Scientist: How does a binder cover exposed aromatic rings while also satisfying nearby arginines and loop backbone? That is the problem at this site on a SOUL heme-binding protein from Flavobacteriia.

The target sequence is MDQPKLFVYHPTSHEQSLTMKRLSRMQWILISGAAIIAAYTGFAYTQSKKLDRPSYEVVKRDGSFEIRDYGERLWAEVSVSQAEYSTMSREGFRPLARYIFGGNQSQTSMAMTAPVSLIMEQTDPRMRFFMSDKGRAADLPKPLQEGIRFIEEPAQRYAVLSYGGLLSQERNMEYGQKLKTWCDAEGLEIEGPLEVYGYNAPYEVIRHNEVAYPIARR

The starting minibinder is DDDERIAKDLLNELTIVSDFFEIAAEQLEKFLKRLRELRARVGDGGTEEDRKEIEKLKRNIRRSIQNLFMFRGGLFPLFFALLFVIERKRRR

The two are predicted to dock like this:
């Protein structure tokens, strides 16, 4: 019997018909699945463009490097145990997400914003959600959970480097080092710890990330 | 190994999406329960304060449902990306 399912076997006319029908149905399933994923991806992209984000003025641009002047920014912040992405994401996202989804005294569910900020300070690592660049901490509903703080960040100049792909400790530190090297070459005075900005909800496959250093104004 | 690192990063993102879904579902359940209780207490009437609370709950529920849709949908592309990387590693 020469009927290898690995290569070619000689099916009867009836078996050929069943094989072709099975293959056609599989093709339709795969095409339909791809179309659904494409539609979801497109919809997620349009929703991502609607997220409120902090405004800034670009002072200088050098490819993916920028110097930006930010105005005041309001953040919701938690402390985390290590300046390491997987630890920070594991510890920081849940309390902050619970806050914005209604875990506050007014029981108000808020729209998601961008970015999330990872403060890579070894002695005091923190995670922040951007809340507004037009409001005050007093206007936000008070958190129900301990450990959430509101930060009114004053106007500040930043050096920024953009990159794509999933956030990861290795990539964040790689780009952080590139930014530090660029700051040194440009004679920029760094005034604080590295920050990592993620602009995308965790369900997005197309990502925009940034590393940033606060720098002195001249 | 690059594939192992990519798989760990994808698993971390899947965990984040799963956590966000769980939290949004917990909040939705609380909002639905509170809306049901409030309507049972006041019927079609109630004070102006009652009506404002009902409208807030409706907005919260709508936002929660939108969030759940986005988080649940996002599990599929991330999960299939993880399976692709695992299968690629296995074939090496």
């Amino acid at each position: 019997m020469d009927q290898p399912k690995l290569f070619v076997y000689h099916p009867t006319s009836h078996e050929q018909s069943l094989t072709m029908k099975r293959l056609s149905r599989m093709q339709w399933i795969l095409i339909s699945g791809a179309a659904i994923i494409a539609a979801y991806t497109g919809f997620a992209y349009t929703q991502s463009k609607k997220l409120d984000r902090p405004s800034y003025e670009v002072v200088k641009r050098d490819g993916s490097f920028e110097i930006r002047d930010y105005g005041e920014r309001l953040w919701a912040e938690v402390s985390v145990s290590q300046a390491e992405y997987s630890t920070m994401s594991r510890e920081g996202f849940r309390p902050l997400a619970r806050y914005i989804f209604g875990g506050n005294q007014s029981q108000t569910s808020m729209a998601m914003t961008a970015p999330v900020s990872l403060i890579m300070e070894q002695t005091d690592p923190r995670m922040r959600f951007f809340m507004s660049d037009k409001g005050r901490a007093a206007d936000l509903p008070k958190p129900l959970q301990e450990g959430i703080r509101f930060i009114e960040e004053p106007a500040q100049r930043y050096a920024v480097l953009s990159y794509g792909g999933l956030l990861s400790q290795e990539r964040n530190m790689e780009y952080g080092q590139k930014l530090k090297t660029w700051c040194d070459a440009e004679g920029l005075e760094i005034e604080g710890p590295l920050e990592v900005y993620g602009y995308n909800a965790p369900y997005e496959v197309i990502r925009h990330n940034e590393v940033a250093y606060p720098i002195a104004r001249r | 190994d690059d594939d192992e690192r990519i798989a760990k990063d994808l698993l971390n993102e899947l965990t984040i999406v799963s956590d966000f879904f769980e939290i949004a579902a917990e909040q939705l359940e609380k909002f639905l329960k509170r809306l049901r209780e409030l309507r049972a207490r006041v019927g079609d009437g109630g004070t102006e304060e009652d009506r404002k609370e009902i409208e807030k709950l409706k907005r919260n529920i709508r936002r929660s449902i939108q969030n759940l849709f986005m988080f649940r949908g996002g599990l599929f592309p991330l999960f299939f990306a993880l399976l692709f990387v695992i299968e690629r590693k296995r074939r090496r």

Colleague: Its first helix lies along target F93, R94, R98 and F101, while its second meets target Y40, Y203 and the loop around S109. All structures and outcomes here are computed, not measured.

Scientist: Is the binder with R5E, V17I, I23T and R34E predicted to be stronger?

Colleague: No, far weaker. No reliable pose emerges, so the new contacts are unknown. Originally, R5 pairs with target E170 and I23 lies against target F101. Charge reversal and a smaller, polar side chain could both hurt.

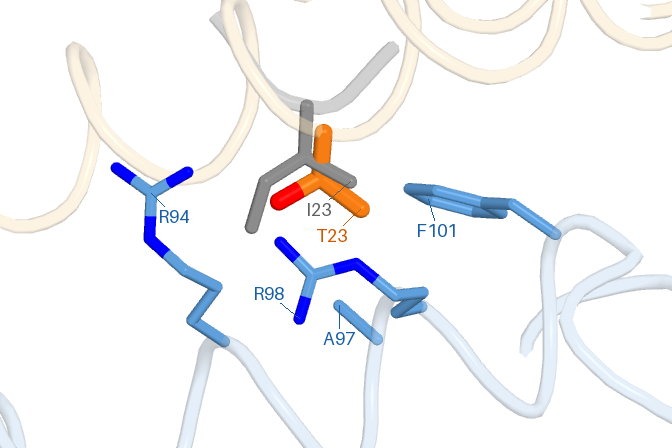
I23T beside target R94, A97, R98 and F101, with the old side chain gray, the new orange and the target blue. Here and below, any dashes link polar atoms that lie close in one sampled model; a bond that most other predictions lack is treated as absent in the text.

Scientist: Are I16T, K56H, N60H and R63Q tolerated without loss of affinity?

Colleague: No, predicted affinity falls. T16 gains a hydrogen bond to target S89, but H56 and Q63 lose theirs to the target's loop backbone, perhaps for lack of reach.

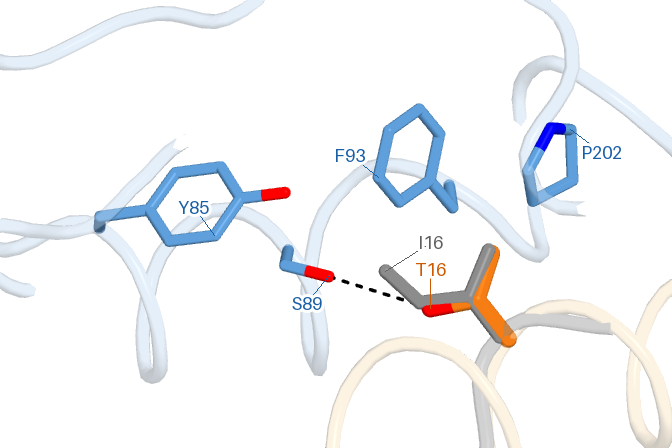
I16T with target S89, F93 and P202.

Scientist: Suppose I say E26H, Q27F, F31L and R63M impair recognition. True?

Colleague: True, in the prediction. F27 spreads across target R98 through G103, but the pose shifts. H26 loses the salt bridge to target R98, and M63 keeps the loop packing without the hydrogen bond.

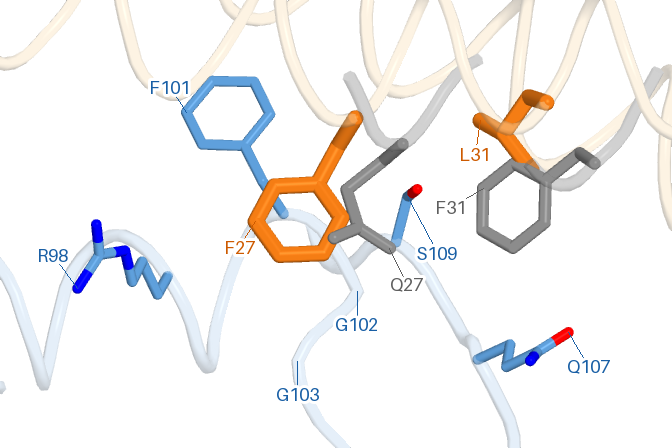
Q27F and F31L with target R98, F101 and S109.

Scientist: Do L10F, I16M, K56I and G73D make a stronger binder?

Colleague: No, it is modelled as much weaker. F10 leaves target L166, M16 leaves target F93, and I56 cannot hydrogen-bond to target S106. D73 puts a charge against target F43, probably a poor match.

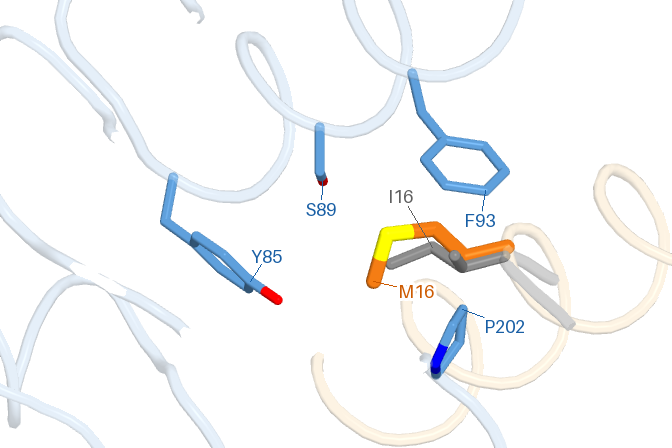
I16M with target S89, F93 and P202.

Scientist: Does affinity survive R5K, F31I, N67M and G73L?

Colleague: No, some is expected to go. K5 keeps the salt bridge, and M67 and L73 settle on target F101 and Y40. However, I31 leaves target S109 and binder F71 leaves target M112, which may outweigh those gains.

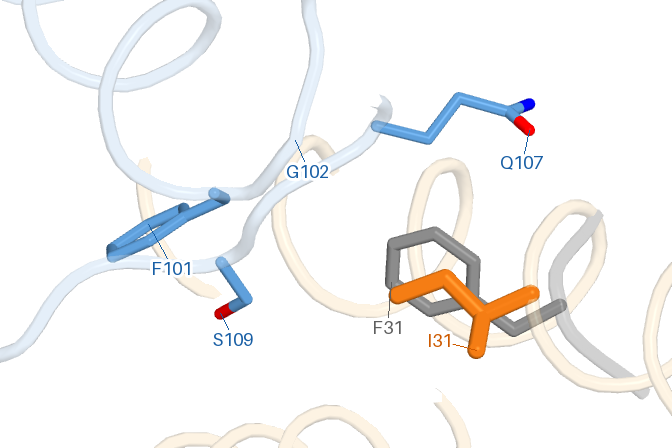
F31I with target F101, Q107 and S109.

Scientist: Would R5Q, Q27K, R63F and M70E impair recognition?

Colleague: Yes, severely, by prediction. The pose moves, Q5 loses the salt bridge and F63 the loop hydrogen bond. E70 abandons target Y40, F43, A44 and Y203, a largely nonpolar patch that methionine fills.

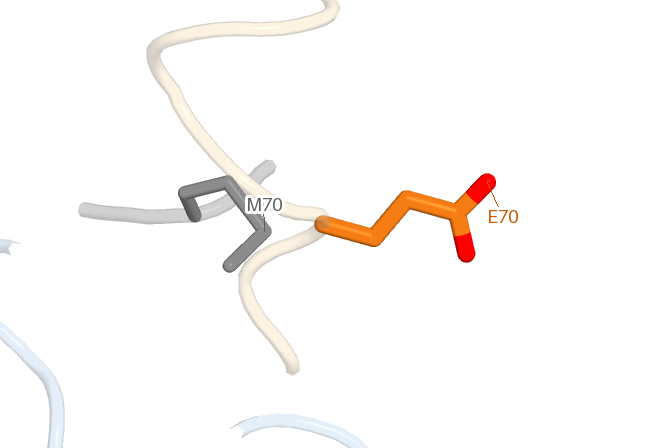
M70E, with the old binder laid onto the new pose and no target residue near enough to draw.

Scientist: Is the R5Y, E13V variant stronger?

Colleague: No, computed binding is far weaker. The salt bridges to target E170 and R207 both disappear, as does E13's hydrogen bond to target Y85. Neighboring packing loosens too, so that end of the first helix may be poorly anchored.

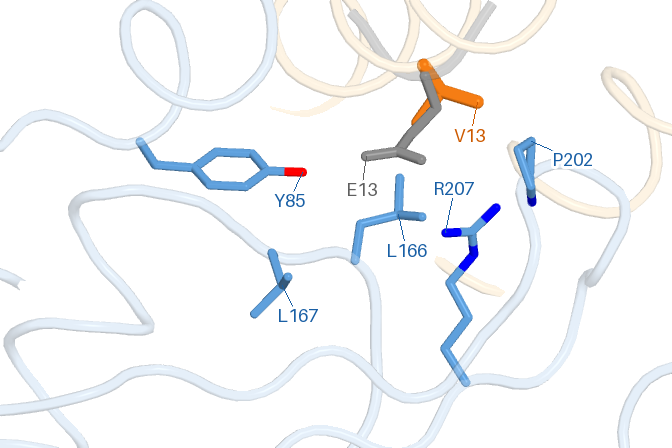
E13V with target Y85, L166 and R207.

Scientist: Are I23E, Q27I, G73L and P77W tolerated?

Colleague: Yes, with predicted affinity about unchanged. E23 gives up target A97 but pairs with target R94 and R98, and W77 covers target Y203 through V205. Lost contacts at binder E13, I16 and V17 may offset that.

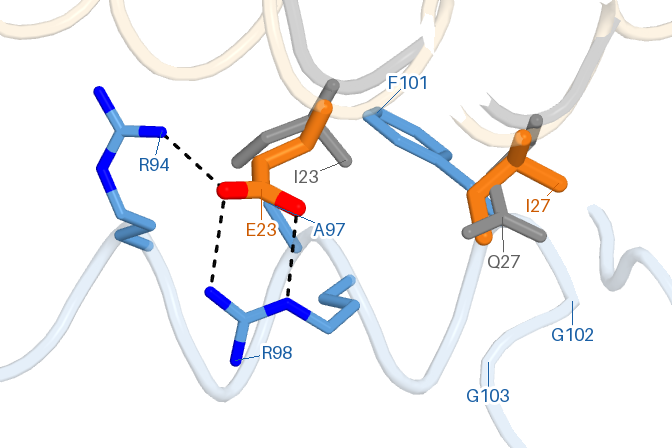
I23E and Q27I with target R94, R98 and F101.

Scientist: E13M with I23E impairs recognition. True?

Colleague: Not true; it holds steady in the model. M13 trades polar bonds for packing on target L166 and V205, while E23 again pairs with the arginines. E13's salt bridge therefore seems dispensable in this combination.

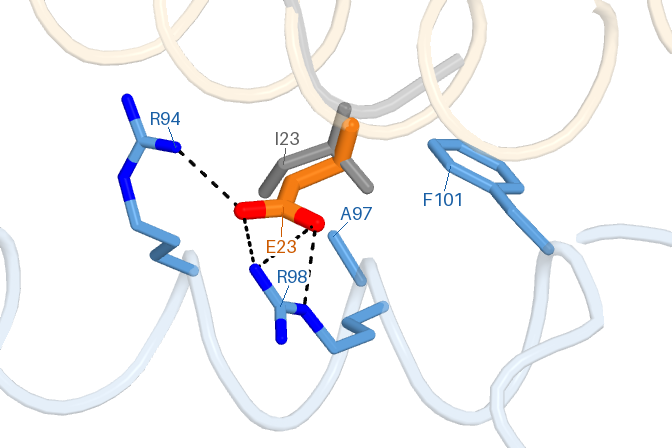
I23E with target R94, R98 and F101.

Scientist: Do N60T, N67M, G73Y and P77F strengthen binding?

Colleague: No, they are predicted to weaken it greatly. The new rings reach target Y40, but T60 loses the backbone hydrogen bonds to target Q107 and S109, and binder K56 also lets go. Added packing apparently cannot replace that grip.

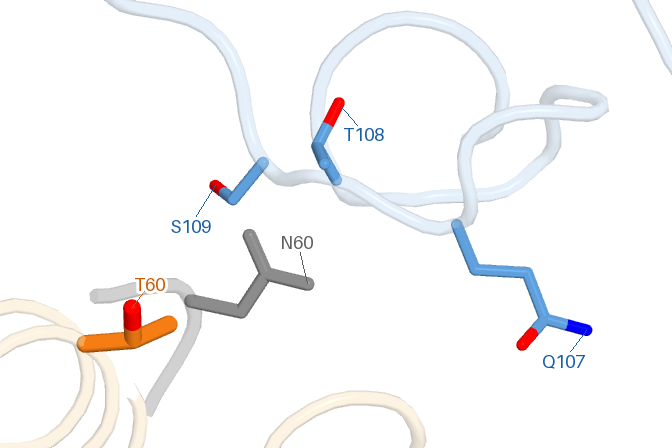
N60T with target Q107, T108 and S109.

Scientist: Can the binder take D9P and E22R without losing affinity?

Colleague: No, modelled affinity drops. P9 rests on target L166, though proline can strain a helix. R22 forfeits the salt bridge to target R94, and binder E26 loses its own to target R98.

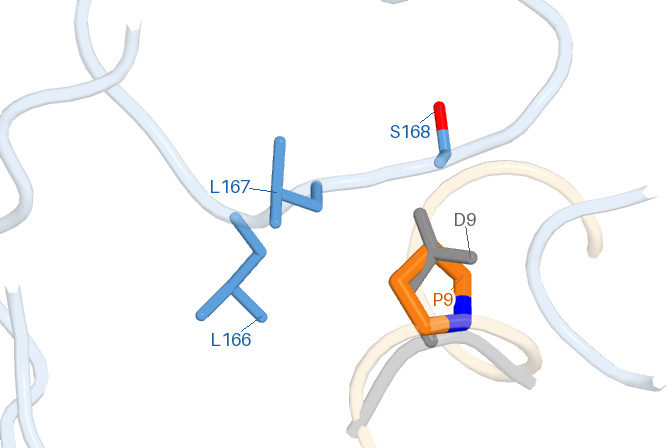
D9P with target L166, L167 and S168.

Scientist: Is it true that I16V, M70I, F71W and G73I impair recognition?

Colleague: True, as computed. Within its patch, branched I70 retains only target Y203, and W71 leaves target F101 and M112. Shape seems to matter even among hydrophobic side chains.

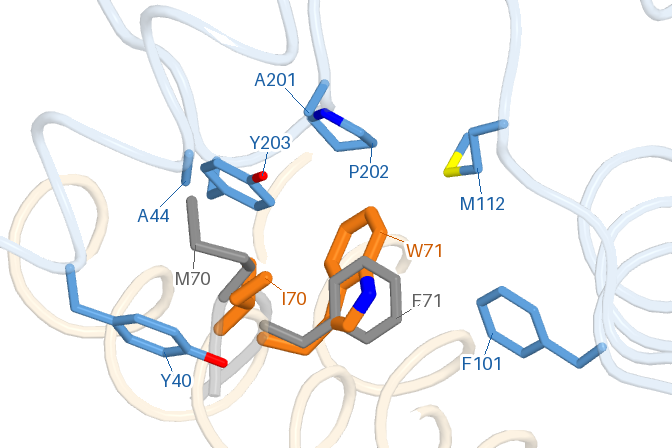
M70I and F71W with target Y40, F101 and Y203.

Scientist: Is the F20L, M70E variant stronger?

Colleague: No, it is expected to bind about as well. L20 keeps only target P202, dropping F93, A97 and F101, while E70 exchanges its packing for a hydrogen bond to target Y203. The contacts don't explain why this costs so little.

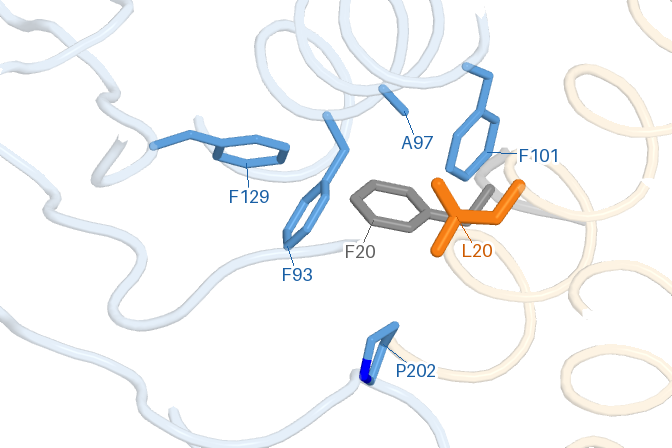
F20L with target F93, F101 and P202.

Scientist: Are F20L and N67R tolerated?

Colleague: Yes, and predicted affinity even improves, so this replaces the starting design as the current lead. N67 only grazes the target, whereas R67 lies on target F101 and hydrogen-bonds to target S109 and the M110 backbone. Arginine's long stem and polar tip plausibly suit that junction, although smaller L20, on target F93 and P202, may contribute.

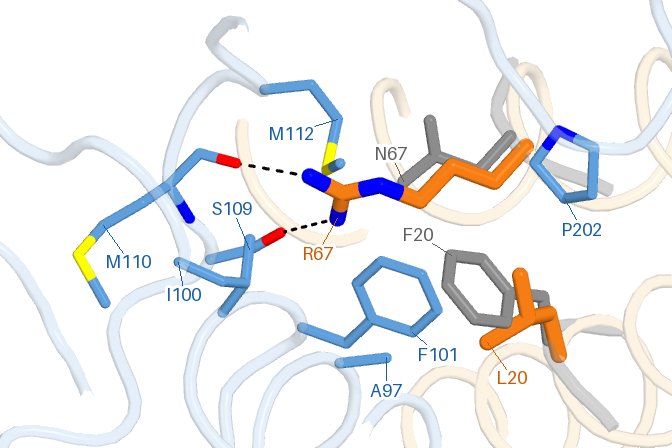
F20L and N67R with target F101, S109, M110 and P202.

Scientist: On that lead, E22Y, F31H, L78F and A81V impair recognition. True?

Colleague: True, the prediction worsens. H31 adds hydrogen bonds and F78 packs more widely, but Y22 loses the salt bridge to target R94, a possible cause. V81 makes no lasting contact.

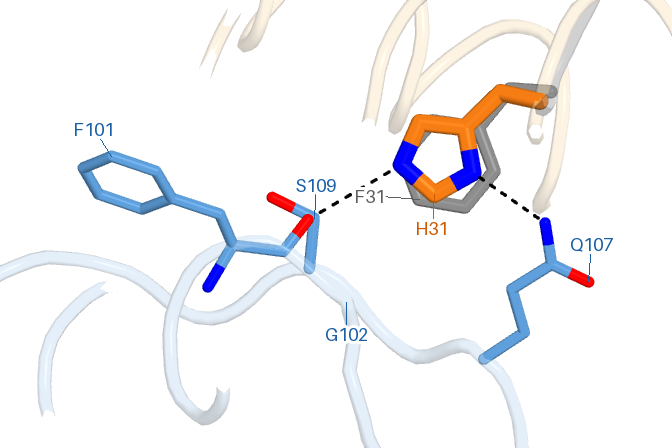
F31H with target F101, Q107 and S109.

Scientist: Do I23D, F31N, M70F and L78K give a stronger binder?

Colleague: No, a weaker one in the model. D23 pairs with the arginines and F70 preserves methionine's contacts. But N31 loses the loop, and K78 trades packing on target Y203 for a backbone hydrogen bond and possible repulsion from target R207.

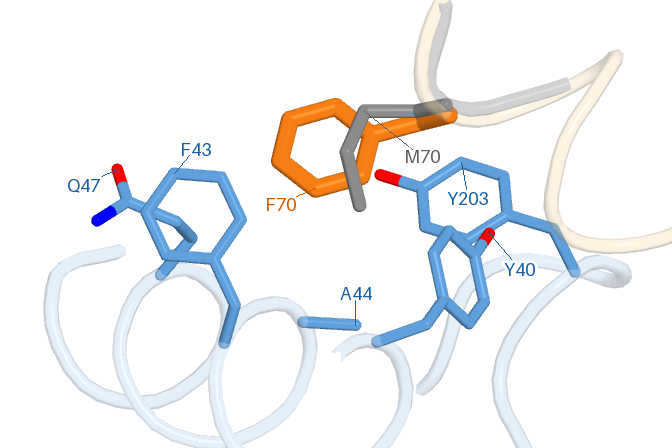
M70F with target Y40, F43 and Y203.

Scientist: Are I6L, I23L, Q27F and G73L tolerated?

Colleague: Yes, computed affinity rises, making this the current lead. L23 reaches target A97, F27 extends glutamine's contacts to target R98 and G103, and L73 packs on target Y40, while L6 only brushes target L166. Broader packing may outweigh binder D19's lost salt bridge. Q27F and G73L also appear in weaker variants, so no swap earns credit alone.

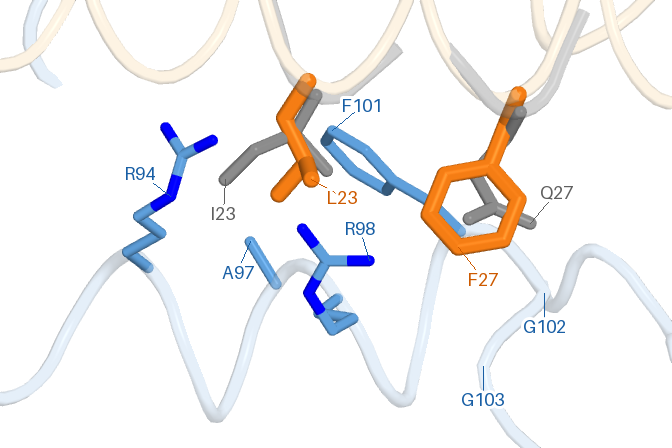
I23L and Q27F with target A97, R98, F101 and G103.

Scientist: Which design is best overall?

Colleague: That one, carrying F20L, N67R, I6L, I23L, Q27F and G73L, with a confidently predicted interface.

Its sequence is DDDERLAKDLLNELTIVSDLFELAAEFLEKFLKRLRELRARVGDGGTEEDRKEIEKLKRNIRRSIQRLFMFRLGLFPLFFALLFVIERKRRR

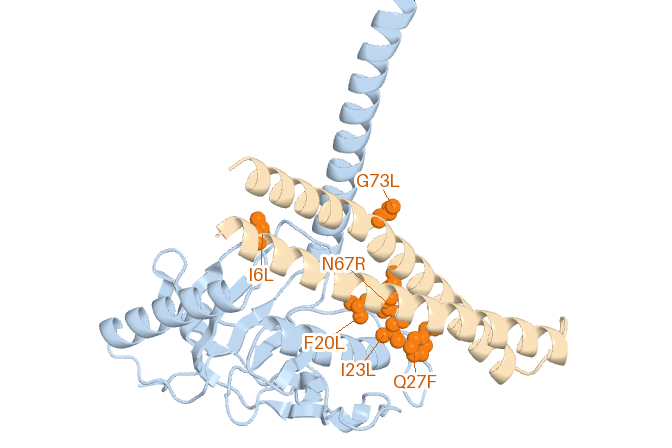
The final complex, target pale blue and binder pale orange, with changed side chains as orange spheres.

Scientist: So what does this target want?

Colleague: The predictions favor nonpolar cover over target F93 and F101 from binder I16, L20, L23, F27 and F71, and over target Y40 and Y203 from binder M70, L73 and L78. They favor hydrogen-bond donors at binder 56, 60, 63 and 67 facing the target's loop, and acids at binder 22 and 26 near its arginines. Binder R5 and E13 are best not removed together, while position 23 can accept glutamate.

They disfavor trading the loop's hydrogen bonds for bulk, or placing positive charge near target R94 or R207. Since the swaps come in groups, these preferences remain inferences.